Substitutions in a minibinder against Asterias perlucin-like protein

The target is the perlucin-like protein from Asterias.

Target sequence: MHFLFDFKLLLLLAAIVHYGHAGCLCPLGWDAHRRHCYLYVEQPETFNTAESNCNAQAQGGRESHVTSVLDTDEAAFLAGYIQHGSAWIGLTDIAIEGNWVWQDGQPTGSQDWWYPNQPDNAAGIEDCVQMGANRGWNDYPCHYKLPYICKMLQRYQYRPH

Starting binder sequence: YSESDRLEMMDRLDEMAAQGKSIAYLMEQLRAIVRNGSPDDAAVARILLEDLEIQDAMERAAQ

In silico complex, binder last:
């Protein structure tokens, strides 16, 4: 009696989850683009807080970090979030000055979108990077507060041909 | 294991799907990697297998 009711309830719950989550490649509120999910966080935070907040979004064996920018298509997509001002991206030289690395571990040195004469390390403390609405990058003090963008891999979804 | 390892395995799964292989076939390929692969490959395969098991269960329940 109890077992049969619990089994039918489990089947009903599975159907509800399927209809409610069918085709979800990304967490609720995130945007899918190519093989990644992105979350724009308008509430300004220091870089370290932004990275910690992105890390806390990790799920399903997928790490979440302040976004990398790996190609022209991704740069254009990310620029679509930034209506005014700028946002943190995950490039830093905190560990070794002048050695810029993505916090998500992606390789560096492919393409960049530095504004002219950047990075300039204007105060000797600009170890983080802001990205503007026109895709340009500046090095920027990590303790300043900016909006930020989190990035993670999508869930894999089988798609018959 | 790295994100690029996951992307590579996702591409291999897409290639199998493009060849007309079923979700059950893909899941079995991942299970074989979990059993017999390197520790890094097995870790990636477990994550992707879970994604496919969830999708398969949801699609079967929708019948």
């Amino acid at each position: 009696m109890h077992f049969l009711f619990d089994f039918k309830l489990l089947l009903l719950l599975a159907a509800i989850v399927h209809y409610g989550h069918a085709g979800c490649l990304c967490p609720l509120g995130w945007d899918a683009h190519r093989r990644h999910c992105y979350l724009y966080v308008e509430q300004p935070e220091t870089f370290n807080t932004a990275e910690s907040n992105c890390n806390a979004q990790a799920q399903g064996g997928r790490e979440s970090h302040v976004t990398s920018v790996l190609d022209t298509d991704e740069a254009a997509f990310l620029a679509g979030y930034i209506q005014h001002g700028s946002a943190w991206i995950g490039l830093t030289d905190i560990a070794i000055e002048g050695n810029w690395v993505w916090q998500d571990g992606q390789p560096t040195g492919s393409q960049d979108w530095w504004y002219p004469n950047q990075p300039d390390n204007a105060a000797g403390i600009e170890d983080c990077v802001q990205m503007g609405a026109n895709r340009g990058w500046n090095d920027y003090p990590c303790h300043y507060k900016l909006p930020y963008i989190c990035k993670m891999l999508q869930r894999y979804q089988y798609r018959p041909h | 294991y790295s994100e690029s390892d996951r992307l590579e395995m996702m591409d291999r799964l897409d290639e199998m799907a493009a060849q007309g292989k079923s979700i059950a076939y893909l899941m079995e390929q991942l299970r074989a990697i979990v059993r017999n692969g390197s520790p890094d490959d097995a870790a990636v395969a477990r994550i992707l297998l879970e994604d496919l098991e969830i999708q398969d269960a949801m699609e079967r329940a929708a019948q």

All structures and binding outcomes here are computational predictions, and none comes from an assay.

Mutant 1. K21->L + L52->I. The binder's loop residue K21 hydrogen-bonds through its backbone to target Y158, and L52, in helix 3, rests against target Y156 and Y158. Should the binder carry this pair, its predicted affinity will fall sharply. No reliable pose emerges. Branching near the backbone may fit poorly at position 52, but the loop change could also be responsible.

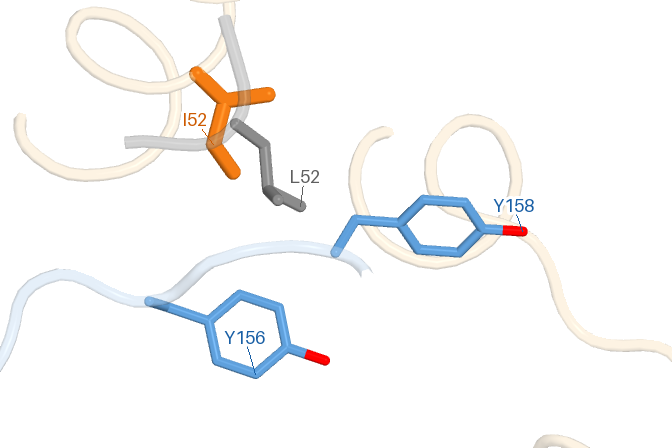
L52->I beside target Y156 and Y158, with the mutant overlaid on the parent pose, the old side chain gray, the new one orange and target residues blue. Only one of the repeated predictions is pictured each time, with dashes for its possible hydrogen bonds; only those that persist from model to model count as bonds in the text.

Mutant 2. L7->I + I23->L. L7, in helix 1, lies against target R35 and L153, and I23, in helix 2, against target Y158. This variant is predicted to gain affinity, and becomes the parent sequence. Both new residues keep the same partners, so the contacts do not explain the gain, though a subtly better hydrophobic fit is possible.

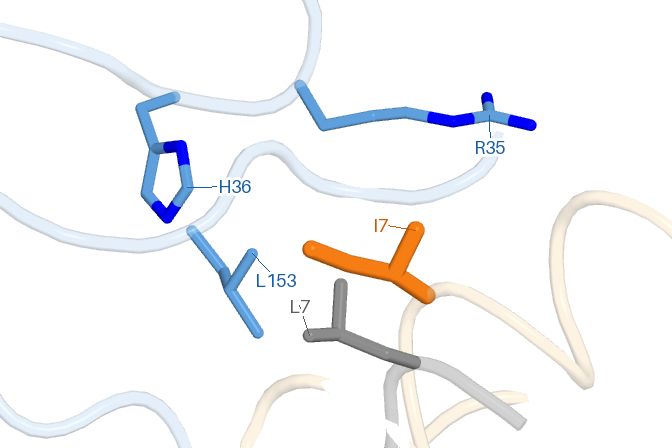
L7->I with target R35, H36 and L153.

Mutant 3. R6->W + D51->N. R6, in helix 1, hydrogen-bonds to the target's G61 backbone and touches its L153, close to the like-charged R62. D51, in helix 3, forms a salt bridge with target R62, contacts R155 and Y156, and hydrogen-bonds to the Y156 backbone. With both substitutions, predicted affinity falls. W6 lies against target G61, R62 and L153, while N51 retains only the hydrogen bond. Losing the salt bridge is a plausible cause.

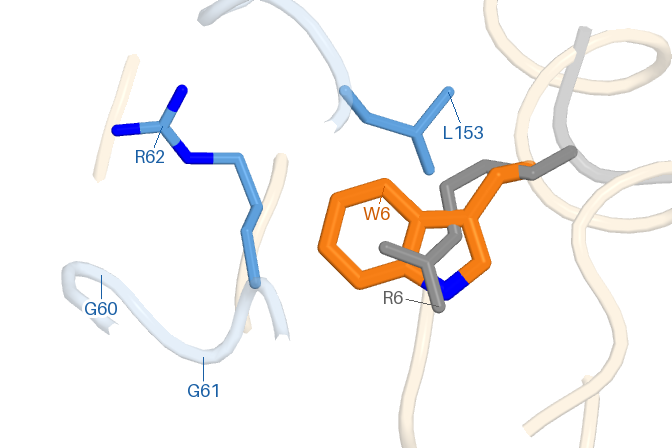
R6->W with target G60, G61, R62 and L153.

Mutant 4. V44->T + M58->Q. Both sit in helix 3, where V44 has no persistent target contact and M58 leans on target L12 and A22. Here the pair raises predicted binding, and the parent sequence now carries I7, L23, T44 and Q58. T44 stays clear of the target, and Q58 only grazes its H21 and A22. Polar side chains may suit these peripheral positions, but no added contact accounts for the gain.

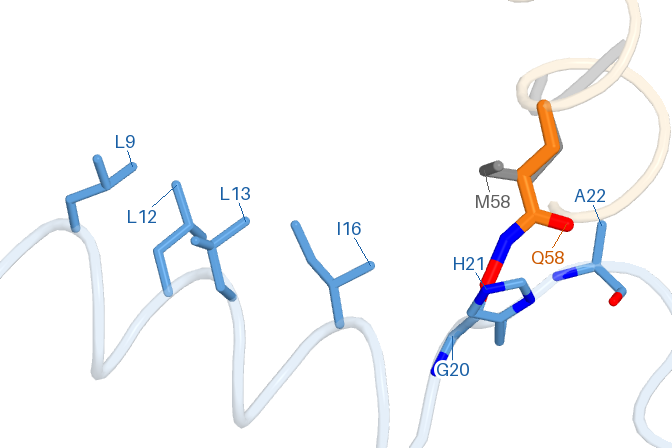
M58->Q with target L12, H21 and A22.

Mutant 5. I7->K + L52->I. I7 contacts target R35 and L153, and L52 contacts target Y156. If edited this way, the binder is expected to bind far less strongly. The complex cannot be modelled with confidence. Lysine would bring a positive charge near target R35, and the recurrence of I52 from mutant 1 casts suspicion on that substitution too.

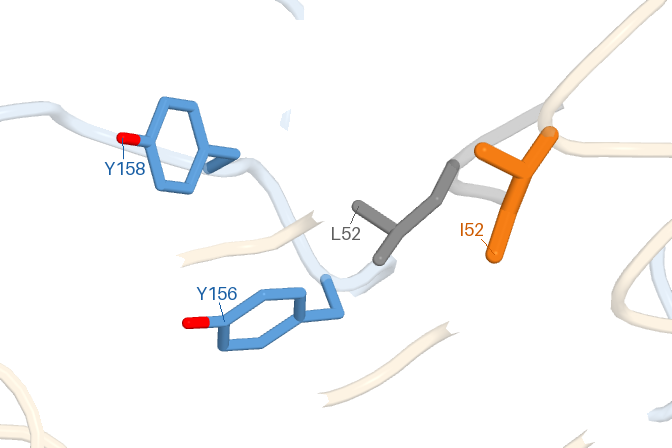
L52->I beside target Y156 and Y158, overlaid on the parent pose.

Mutant 6. I47->V + D51->E. I47, in helix 3, rests on target G61, and D51 links target R62 with the Y156 backbone. As a variant of the parent sequence, this is a much weaker predicted binder. V47 merely brushes target G60. E51 keeps the salt bridge and hydrogen bond but no longer packs against target Y156. Shortening one side chain and lengthening the other may loosen the seating of helix 3.

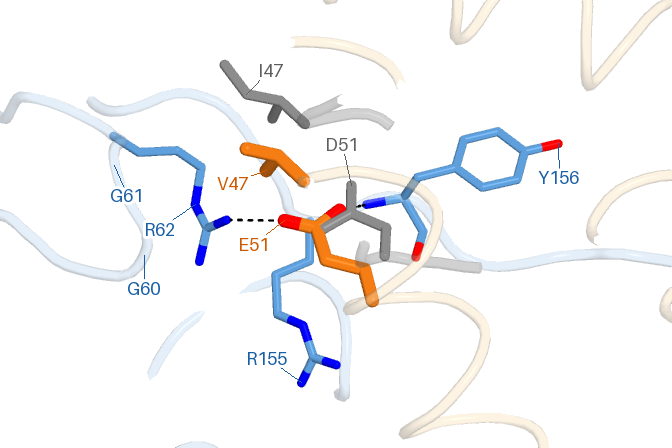
I47->V + D51->E with target G60, G61, R62, R155 and Y156.

Mutant 7. R6->L + A32->E. R6 contacts the target's G61 backbone and L153, while A32, in helix 2, has no lasting target partner. Should the binder carry these, its predicted affinity will hold about steady, so the parent sequence is retained. L6 still touches target L153, and E32 makes no stable contact. The lost hydrogen bond may be offset by relief of repulsion from target R62.

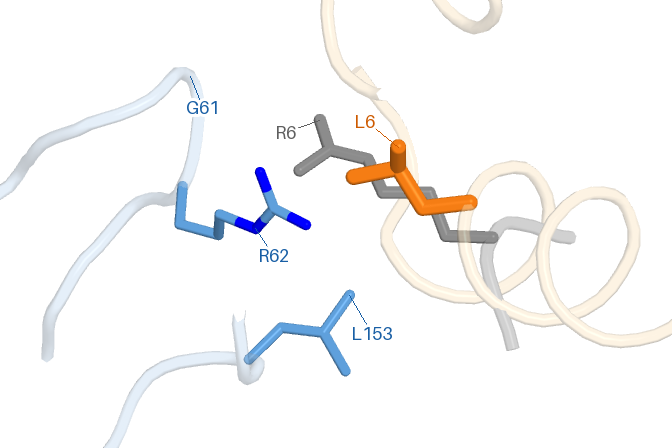
R6->L with target G61, R62 and L153.

Mutant 8. D14->W + S22->M. D14, in helix 1, forms a salt bridge with target R35 and both hydrogen-bonds to and packs against target Y156. The loop residue S22 grazes target Y158. This variant is predicted to lose much affinity. No dependable pose is found. A bulky, uncharged tryptophan probably cannot replace the aspartate's polar network, although M22 may contribute.

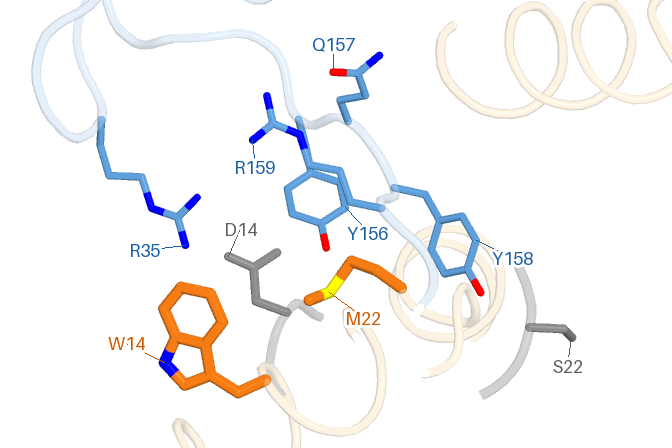
D14->W + S22->M near target R35, Y156 and Y158, overlaid on the parent pose.

Mutant 9. Q55->E + Q58->I. Q55, in helix 3, lies against target Y158 and hydrogen-bonds to its backbone, while Q58 skims target H21 and A22. With both in place, modelled affinity falls. E55 keeps the hydrogen bond and adds contact with target Q157, and I58 just reaches target G23. The contacts offer no clear explanation, though burying a charge at position 55 could be costly.

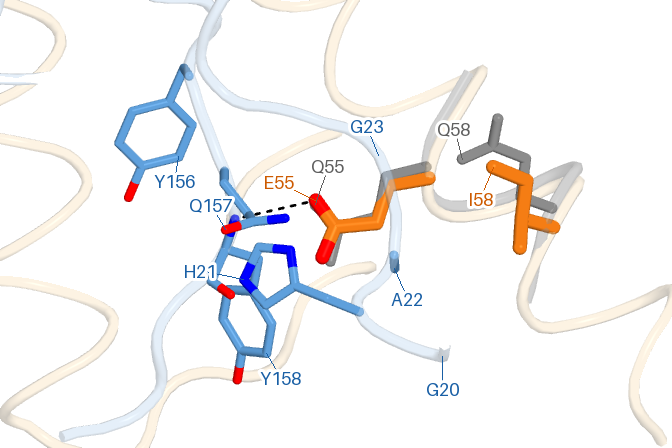
Q55->E + Q58->I with target H21, A22, G23, Q157 and Y158.

Mutant 10. D11->W + Q55->L. D11, in helix 1, forms a salt bridge with target R35, and Q55 engages the ring and backbone of target Y158. Here the pair greatly lowers predicted binding. The binder's placement becomes uncertain. Neither replacement can reproduce the original polar interaction, so either could underlie the loss.

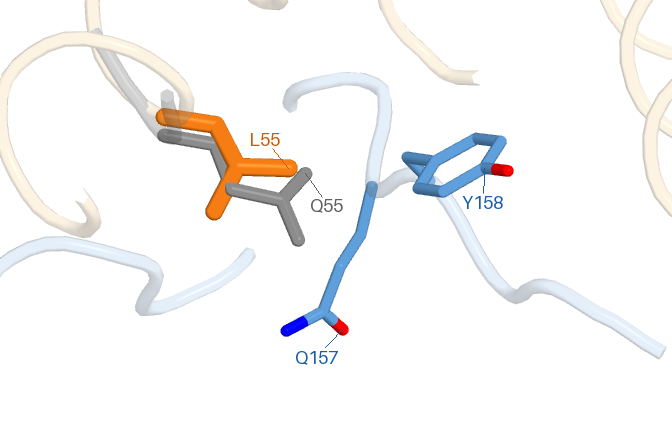
Q55->L with target Q157 and Y158.

Mutant 11. A17->L + L48->F. A17, in helix 1, touches target Y158, and L48, in helix 3, lightly contacts target R62 and Y156. So edited, the binder is expected to bind about as strongly, and the parent sequence stands. L17 stays on target Y158 and F48 reaches target L153 and Y156, but binder D51 stops packing against Y156. The added bulk seems to trade one contact for another.

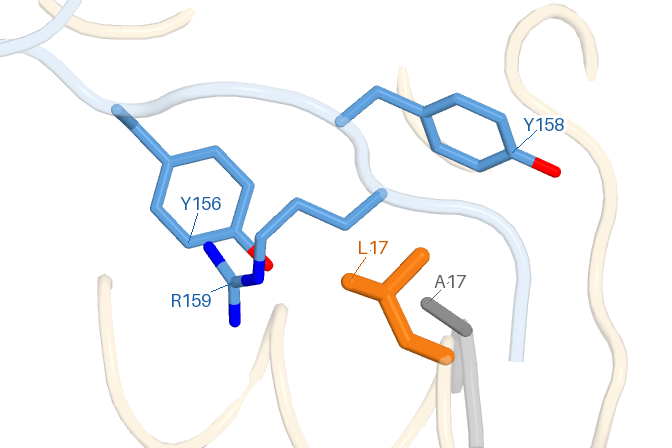
A17->L with target Y156, Y158 and R159.

Mutant 12. K21->M + D51->M. The K21 backbone bonds to target Y158, and D51 engages target R62, R155 and Y156. This mutant is a far weaker predicted binder than the parent sequence. It yields no trustworthy pose. Methionine at position 51 can form neither the salt bridge nor an equivalent hydrogen bond, a likely cost, while the share due to M21 is unknown.

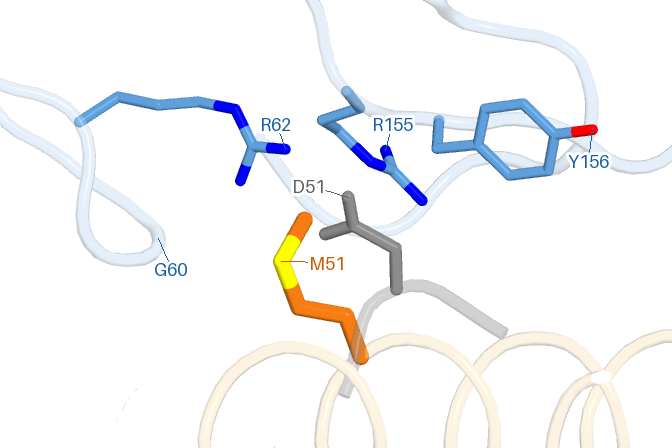
D51->M near target R62, R155 and Y156, overlaid on the parent pose.

Mutant 13. L13->M + Q55->F. Binder L13, in helix 1, rests on target Y156, and Q55 bonds to the target's Y158 backbone. Should the binder carry both, its predicted affinity will fall. M13 keeps its partner, and F55 lies against target Q157 and Y158 without the hydrogen bond. Binder D14 gains a salt bridge with target R159, but the new contacts apparently do not compensate.

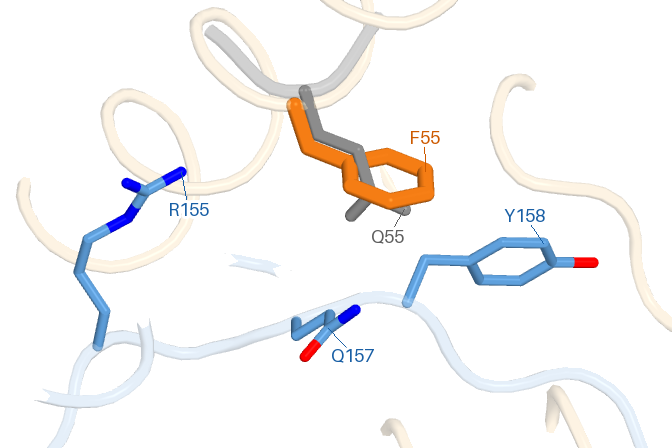
Q55->F with target R155, Q157 and Y158.

Mutant 14. E3->Q + L52->K. E3, in helix 1, hydrogen-bonds to target H36 and Q106, and L52 lies against target Y156. This variant is predicted to lose affinity by a wide margin. No convincing pose results. Glutamine can still hydrogen-bond, so a charge at the hydrophobic position 52 is an obvious suspect, though E3 may also need its charge.

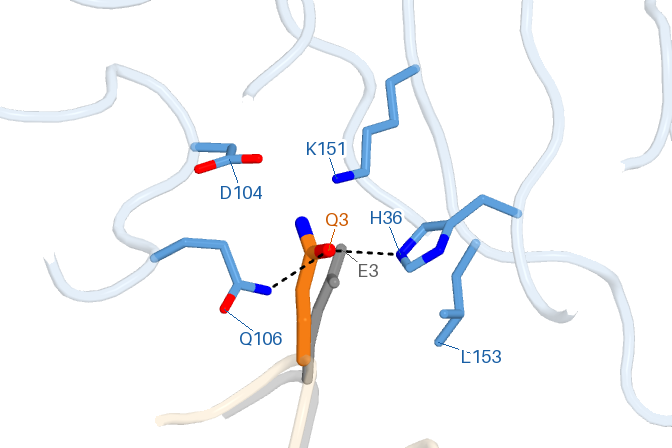
E3->Q with target H36, Q106 and L153.

Mutant 15. L13->F + D51->E. Binder L13 and D51 both contact target Y156, and D51 also pairs with target R62. With these substitutions, computed affinity falls steeply. Both new residues preserve the old contacts, and a few more appear elsewhere, so the contacts leave the loss unexplained. Taken with mutant 6, it suggests that side-chain length matters at position 51 as well as charge.

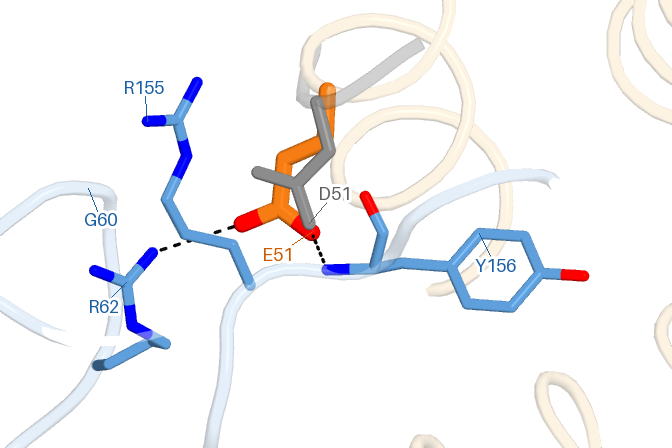
D51->E with target R62, R155 and Y156.

Mutant 16. K21->E + L26->K. K21 bonds through its backbone to target Y158, and L26, in helix 2, packs against the same tyrosine. Here the pair lowers predicted binding substantially. Both replacements still touch Y158, but binder D14 loses its packing and backbone hydrogen bond with target Y156. Putting lysine into the hydrophobic lining around Y158 may disturb how this target segment sits.

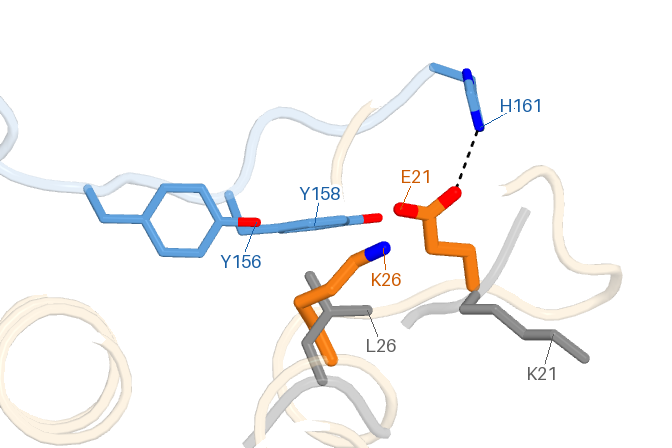
K21->E + L26->K with target Y156, Y158 and H161.

Mutant 17. E3->M + L48->I. E3 hydrogen-bonds to target H36 and Q106, and L48 grazes target R62 and Y156. If edited this way, the binder is expected to bind less strongly. I48 settles against target Y156, and M3 touches H36 and Q106 without hydrogen bonds. Nonpolar contact is probably a poor substitute beside these two polar residues.

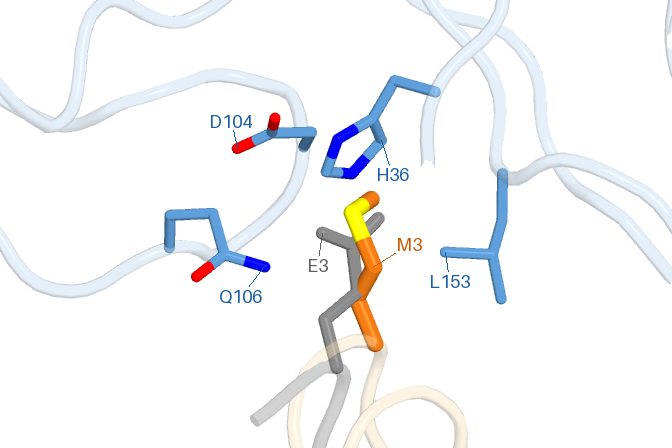
E3->M with target H36, Q106 and L153.

Mutant 18. A17->H + L23->Y. Both original residues pack against target Y158. As a variant of the parent sequence, this is a weaker predicted binder. H17 touches target Y158 and H161 and bonds to the R159 backbone, while Y23 adds a hydrogen bond from its own backbone to Y158. The extra contacts do not explain the decline, although two rings may crowd the tyrosine.

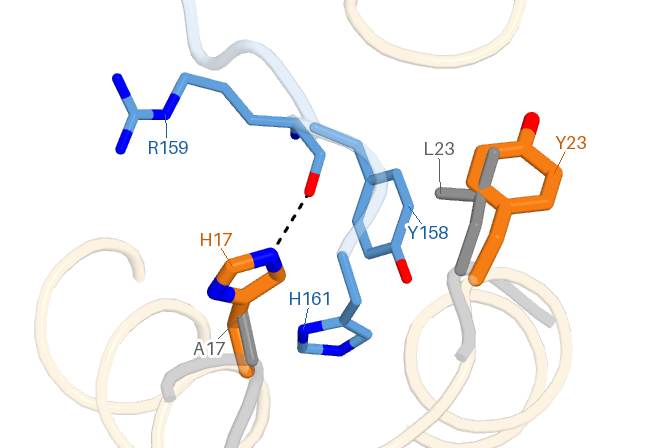
A17->H + L23->Y with target Y158, R159 and H161.

Mutant 19. E3->V + A17->F. E3 bonds to target H36 and Q106, and A17 touches target Y158. Should the binder carry this pair, its predicted affinity will drop markedly. V3 makes only glancing contact with the target, while F17 spreads over target Y158, R159 and P160. The lost hydrogen bonds, a ring at position 17, or both may be responsible.

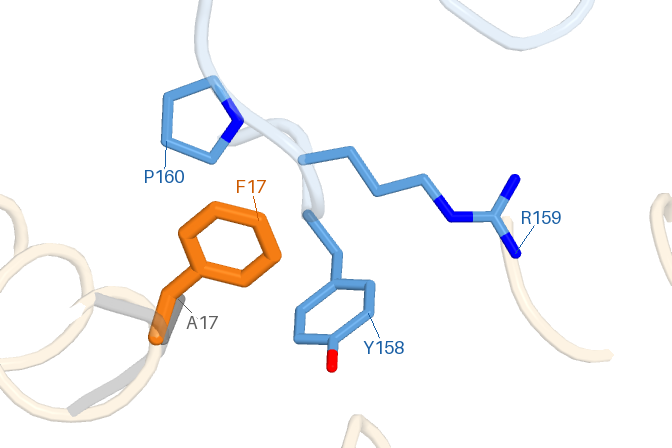
A17->F with target Y158, R159 and P160, with the parent binder overlaid on the mutant's pose.

The best design is mutant 4, which carries L7->I + I23->L + V44->T + M58->Q. It is predicted to bind far better than the starting binder, with a confidently modelled interface.

Final binder sequence: YSESDRIEMMDRLDEMAAQGKSLAYLMEQLRAIVRNGSPDDAATARILLEDLEIQDAQERAAQ

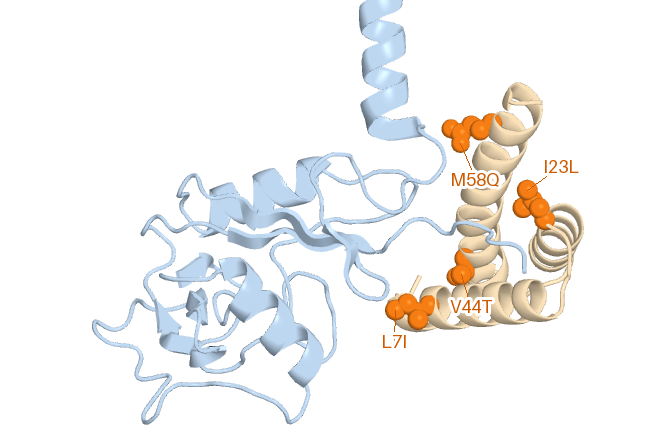
The final complex, with the target pale blue, the binder pale orange and side chains that differ from the start as orange spheres.

The predictions favor a binder that surrounds the target's loop tyrosines, Y156 and Y158, with mostly aliphatic side chains. Binder M10, L13 and L52 meet Y156, while A17, L23 and L26 meet Y158. Nearby, binder I7 covers target R35 and L153, and I47 rests on target G61. Polar anchors border this core. Binder D11 and D14 pair with target R35, D51 engages target R62 and the Y156 backbone, Q55 and the K21 backbone bond to target Y158, and E3 bonds to target H36 and Q106.

Because substitutions come in pairs, individual preferences remain inferences. The predictions favor keeping E3, D11, D14, K21, L52, Q55 and the short acid D51, with polar residues at the peripheral positions 44 and 58. Leucine appears tolerated at binder positions 6 and 17. The predictions disfavor lysine at 7, 26 or 52, rings at 17, and nonpolar replacements for the polar anchors, even where these add contacts.